# Mutating a minibinder against a Brevundimonas peptidylprolyl isomerase

The target was a peptidylprolyl isomerase from Brevundimonas.

Target sequence: MSEIPDIRISSELGDIIIRPNYAKAPVTSAHFVRLVRDGVLNGASFYRTVRSRPKGEGPPSIDVIQGGLGFEHAEKASPVAHENTVDTGLRHEDGAISLAKGGDTPARGEFFICIGDQDILNGGGPPPPDGQGAGFPAFGKVIAGMDVVRRIHQLPSDAPVPGDDPRLIGQFINEPVALRFSVKE

Starting binder sequence: MKLTKKEIEELADVIREQFEDFKENGELEEMEEMYRNAQKVLRKNGEEKAAERIKEVYEEVMARR

Modelled complex:
């Protein structure tokens, strides 16, 4: 029997070690670990980086890096039931890992890591645009490799955006960082 | 959105391993917290079949020594 698995995310820039919180966010934790073990995330990259704007300059903004199969291939991963931060008690603090999702669409396998505290991503706030409604399902944290995360966060991000969505301009990494995943045995 | 039978079994397999790990390490409070949280989320989201499957898994792990 394996122990609680940490997840190793390996790249040319280094390793990031993730610890899921099974006790507090069991469904999201188990889902993500299953995706890793089943090879669903083979071919994933960090492809998107979001850097906050100075306070008062436009809509609220966040600091995250986002990885996965990319928008075009996101449906290869199965959906997962939402674990709201108001229920789990896990918040989007520095180093938190969470799953990306659309407003009314379920999370799947696209994930993100927070740089600094990203309270707007928590549930229990107003609906968009003033908050995120049910928020995003934080399920764990980086326990090693935040230096790698911060390096990826600052990569050049002038690549073309999917669907020419102007809200995403400046967020797509020019040379996405290819990833390999393993579960610590 | 409803999980398929296959997806439910895949989820249950990962959850079983973690229940077993908590029990083997004497972390029964964490195991119960995990179970309760999984039940709450799955039922709240209309995933009753998944919730029932996870209940079966929990009971099987609790029955072992």

All structures and outcomes here were computed predictions, and none was measured in an experiment.

## Mutant 1: N37E

Evaluated N37E. This binder was predicted to bind more weakly than the starting design. In binder helix 2, N37 had hydrogen-bonded to the backbone of target A23 and rested against target P26. Glutamate kept only the proline contact, probably because a carboxylate cannot donate a hydrogen bond as an amide can. Binder K44 also lost its salt bridge to target D87.

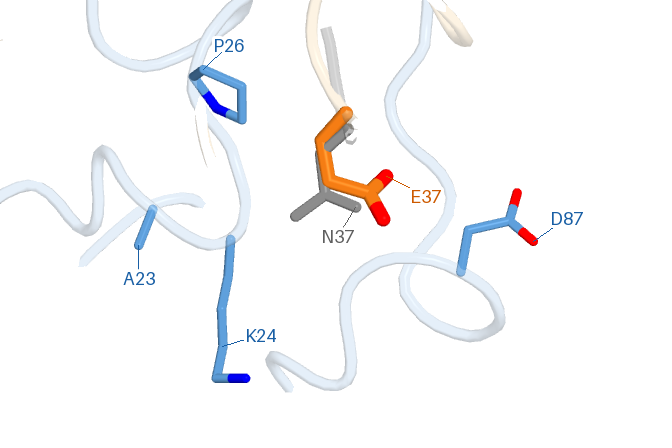
N37E near target A23, K24, P26 and D87, with the old side chain gray, the new one orange and target residues blue. Throughout, dashed lines are the polar contacts of just the one model drawn; the text goes by what most predictions agree on, which may be fewer bonds.

## Mutant 2: M34A

The short version for M34A: much worse predicted binding. Binder M34, in helix 2, had lain against target Y22 and P26, whereas alanine only grazed target A23. Binder E10, L11 and V14 lost contacts too, suggesting that the long nonpolar side chain helped seat helix 1 as well.

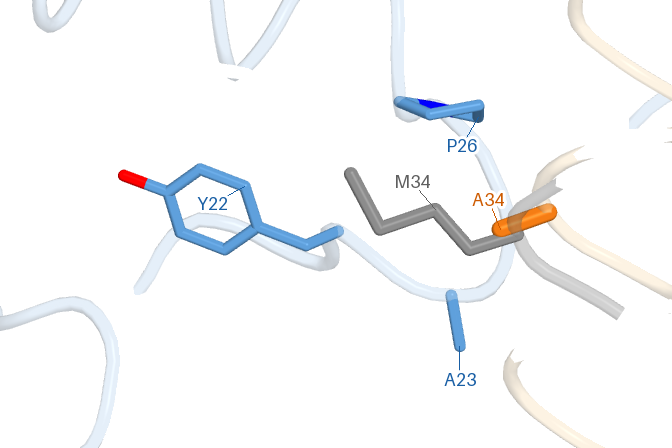
M34A with target Y22, A23 and P26.

## Mutant 3: V14W

Mutant V14W behaved in the prediction as a severely compromised binder. In binder helix 1, V14 had nestled among target Y22, A30, V33 and R34. The mutant could not be placed reliably on the target, so its contacts were unknown. The indole was plausibly too large for the space.

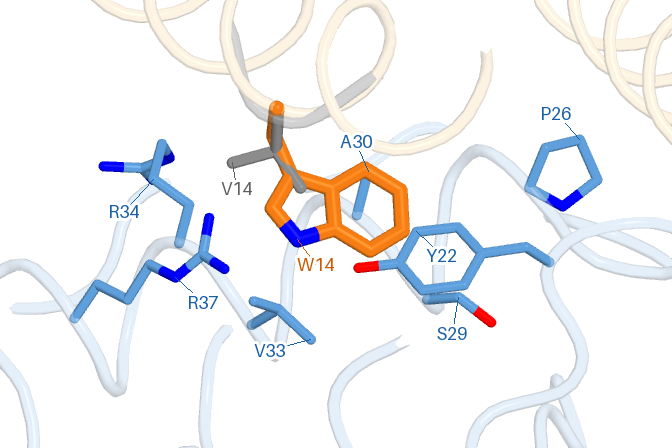
V14W laid onto the earlier design's pose, with target Y22, P26, S29, A30, V33, R34 and R37.

## Mutant 4: E7P

Judged against the starting design, E7P conferred essentially no change in predicted binding. Binder E7 had only brushed target S78, and proline made no lasting contact. Proline often disrupts helices, but may have been tolerated this early in helix 1.

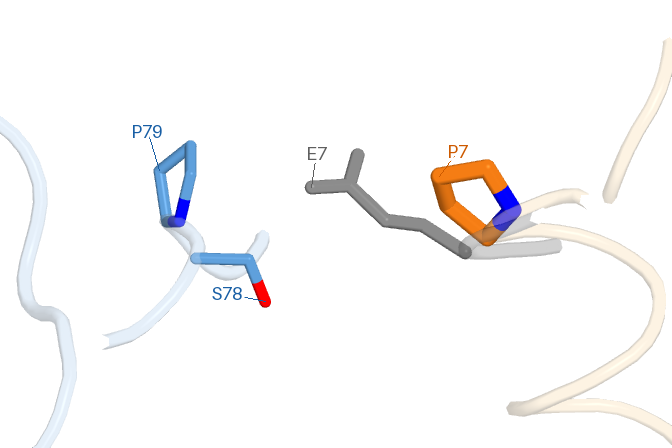
E7P with target S78 and P79.

## Mutant 5: I15T

The modelled interaction between the target and the I15T mutant suffered greatly. Binder I15, in helix 1, had packed against target A30. Threonine scarcely reached that alanine, and binder L11 lost contact with it too. A smaller, more polar side chain probably covered this nonpolar spot poorly.

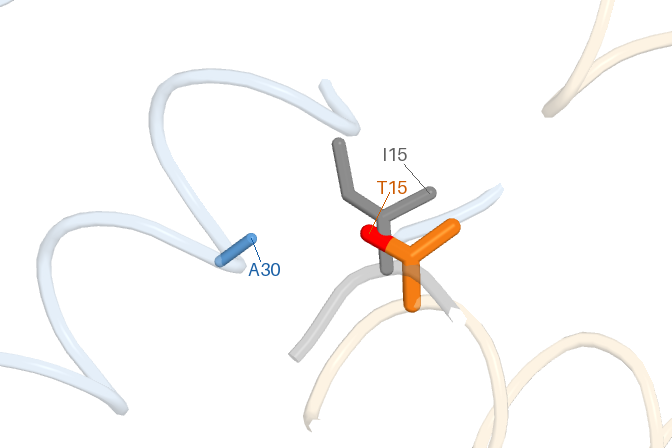
I15T with target A30.

## Mutant 6: E33M

Logged E33M. Predicted affinity for the target: maintained. In binder helix 2, methionine preserved the contact with target A23 but gave up the salt bridge to target K24, suggesting that this charge pair was dispensable. The starting design remained the best so far.

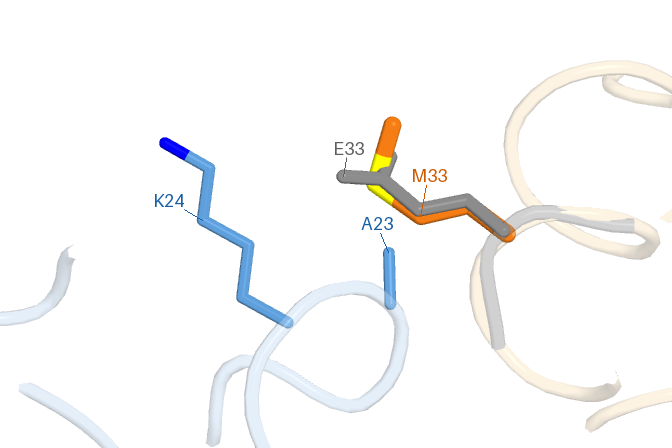
E33M with target A23 and K24.

## Mutant 7: M34F

Evaluated M34F. This binder was predicted to bind far more weakly than the starting design. Methionine had fitted against target Y22 and P26, but no dependable arrangement of the complex emerged with phenylalanine. Taken with M34A, this suggested that the site needed both reach and flexibility, beyond being nonpolar.

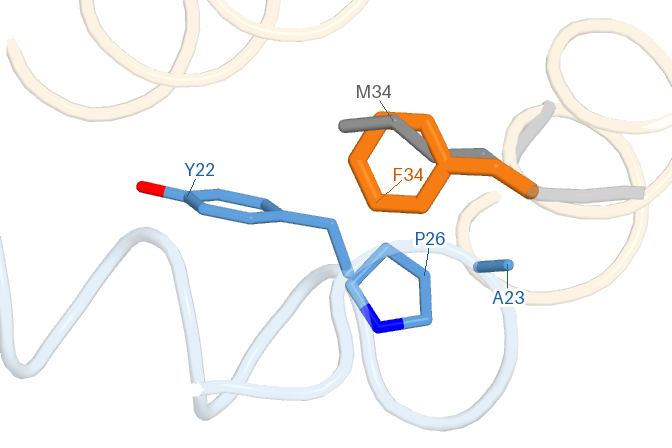
M34F laid onto the earlier design's pose, with target Y22, A23 and P26.

## Mutant 8: Q18V

The short version for Q18V: better predicted binding. Both glutamine and valine, in binder helix 1, leaned on target Y22, and a compact nonpolar group may have suited the aromatic ring better. The gain came although binder V14 lost contact with target Y22 and binder K40 lost its salt bridge to target D87. Q18V was carried forward.

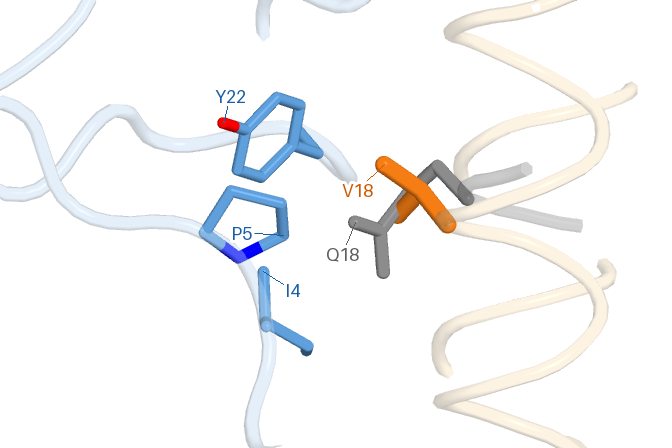
Q18V with target I4, P5 and Y22.

## Mutant 9: N37F

Mutant N37F was modelled as a much poorer binder than the Q18V design. Phenylalanine touched target K24, P26, D87 and T88, but the hydrogen bond to the target A23 backbone disappeared, as did binder E33's contact with that residue. As with N37E, the missing hydrogen bond was a likely cause, and wider packing did not compensate.

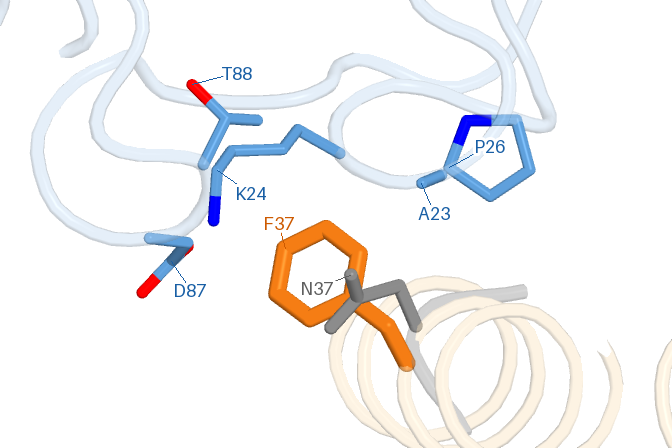
N37F with target A23, K24, P26, D87 and T88.

## Mutant 10: K40R

Judged against the best design so far, K40R conferred improved predicted binding. From binder helix 2, lysine and arginine alike only skimmed target D87, so the local contacts did not explain the gain. Elsewhere, binder N25 acquired a hydrogen bond to the backbone of target S2. K40R was kept alongside Q18V.

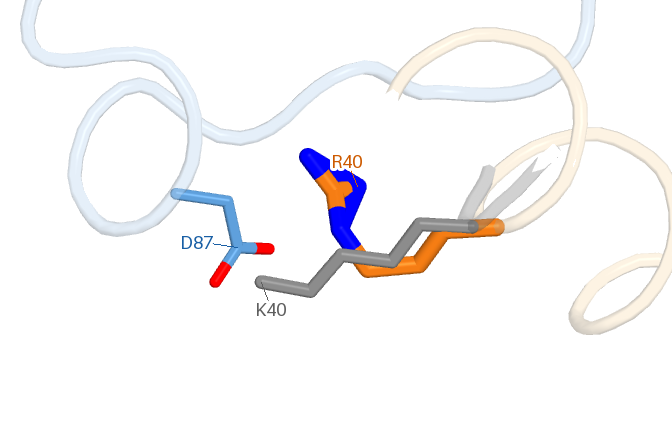
K40R with target D87.

## Mutant 11: V18Y

The computed interaction between the target and the V18Y mutant suffered badly relative to Q18V/K40R. Valine had contacted target Y22, while tyrosine also hydrogen-bonded to it and reached target I4 and P5. Binder R40 and K44 gained contacts with target D87, but binder E7, L11 and D21 lost packing against target R34, A30 and S2, respectively. The bulky ring may have pushed helix 1 out of position.

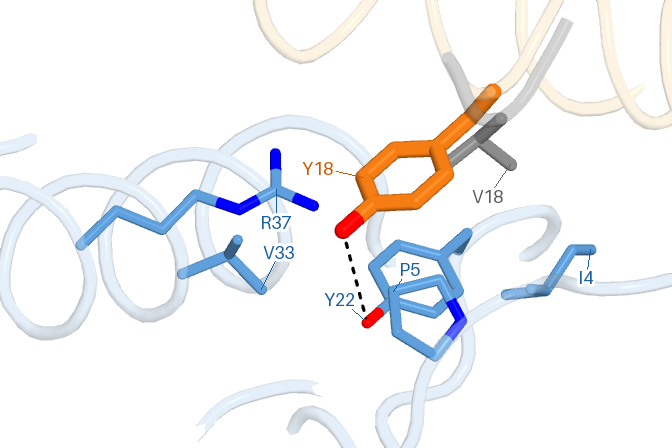
V18Y with target I4, P5, Y22, V33 and R37.

## Mutant 12: D13E

Logged D13E. Expected affinity for the target: about the same. Neither acidic residue made a persistent target contact from this position in binder helix 1. The bond between binder N25 and target S2 vanished at no evident cost, which cast doubt on it as the explanation for K40R. D13 was retained.

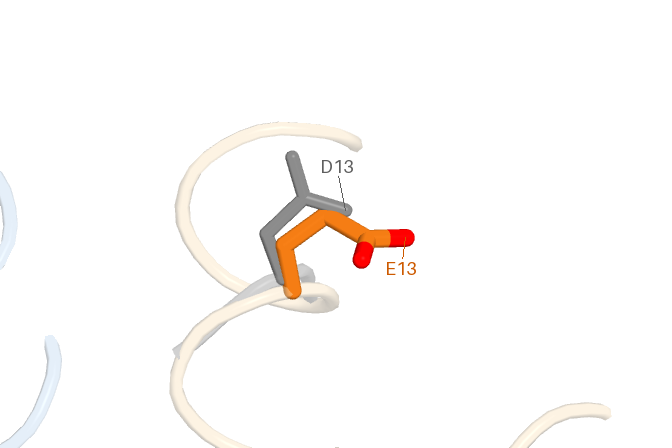
D13E, with no target residue close enough to be drawn.

## Mutant 13: E7Q

Evaluated E7Q. This binder was predicted to bind about as strongly as the best design so far. In this background binder E7 lay against target R34, while glutamine made only glancing contact with target R34 and S78. Like E7P, the mutation suggested a tolerant position, and it was not kept.

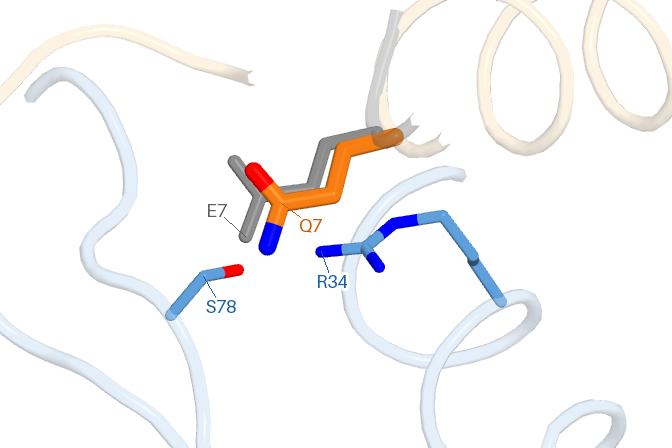
E7Q with target R34 and S78.

## Mutant 14: D21H

The short version for D21H: binding was predicted to improve. Binder D21, in helix 1, had packed along target S2, E3 and I4, hydrogen-bonding to S2 and to the backbone of the other two. Histidine bonded to the backbone of target S2 and I4 and lay against E3 and I4, while binder E17 gained contact with target P5. Removing a negative charge beside target E3 while preserving hydrogen bonding may have helped. D21H joined Q18V/K40R.

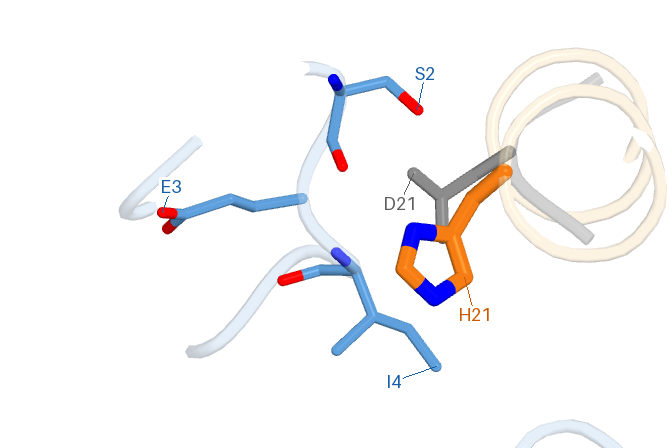
D21H with target S2, E3 and I4.

## Mutant 15: M34A

Mutant M34A, now made from Q18V/D21H/K40R, behaved as a far weaker binder in the prediction. Methionine had spanned target Y22, A23 and P26, but alanine reached only A23. Binder F22 gained contact with target A23, and binder N37 bonded to the target K24 backbone. However, binder E7, E10 and L11 lost packing against target R34, D38 and H31, respectively. The accumulated mutations had apparently not relieved the need for methionine.

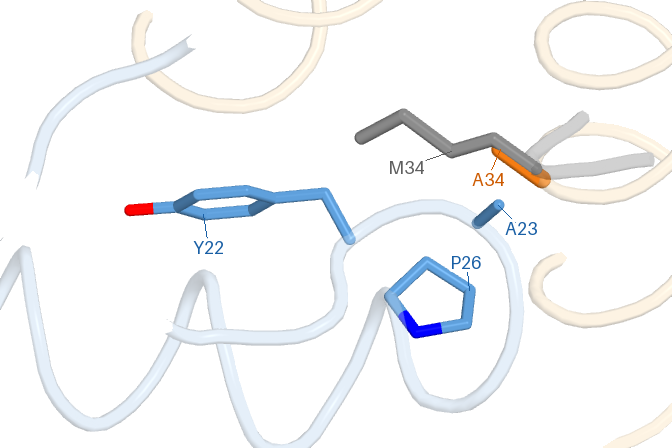
M34A with target Y22, A23 and P26.

## Mutant 16: M1F

Judged against the best design so far, M1F left predicted binding about unchanged. At the binder's N-terminal loop, phenylalanine kept methionine's contacts with target P79 and P106 and added target V80. Binder E10 and E17 lost packing against target D38 and P5, respectively, possibly offsetting that addition. M1 was retained.

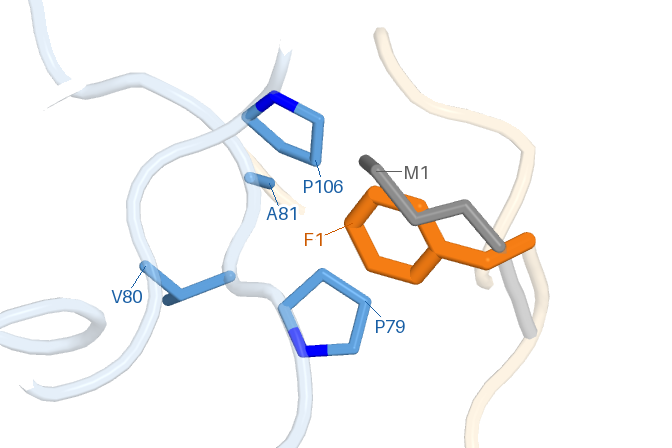
M1F with target P79, V80, A81 and P106.

## The final design and what the predictions favored

The best design overall was Q18V/D21H/K40R, which had a confidently modelled interface and was predicted to bind far better than the start.

Final binder sequence: MKLTKKEIEELADVIREVFEHFKENGELEEMEEMYRNAQRVLRKNGEEKAAERIKEVYEEVMARR

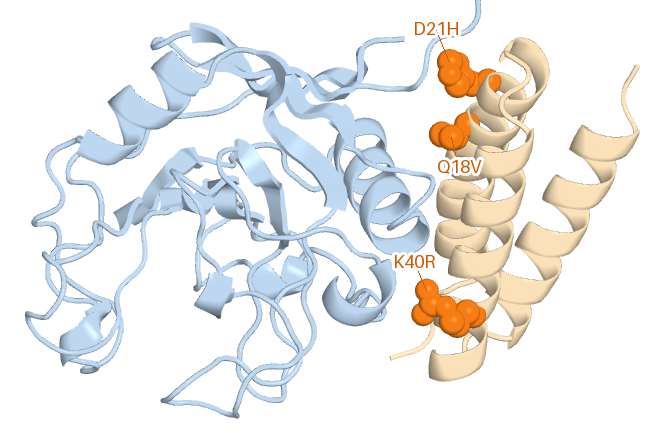
The final complex, with the target pale blue, the binder pale orange and the Q18V/D21H/K40R side chains as orange spheres.

The predictions favored closely fitted nonpolar side chains over the target surface from Y22 to R34. These were binder V14 and I15 around target A30, binder V18 against target Y22, and the flexible binder M34 across target Y22, A23 and P26.

Around that core, they favored hydrogen bonds to the target backbone, from binder N37 to target A23 and from binder H21 to target S2 and I4. Arginine was preferred to lysine at binder position 40, for unclear reasons. Binder positions 1, 7, 13 and 33 tolerated the mutations tried without gaining from them. Other modelled contacts, including the salt bridges from binder E10 and E17 to target R34 and R37, were never tested directly.

The predictions argued against aromatic replacements at binder positions 14, 18, 34 and 37, against shortening I15 or M34, and against giving up N37's hydrogen bond. Size and fit appeared to matter more than how much of the target a side chain touched.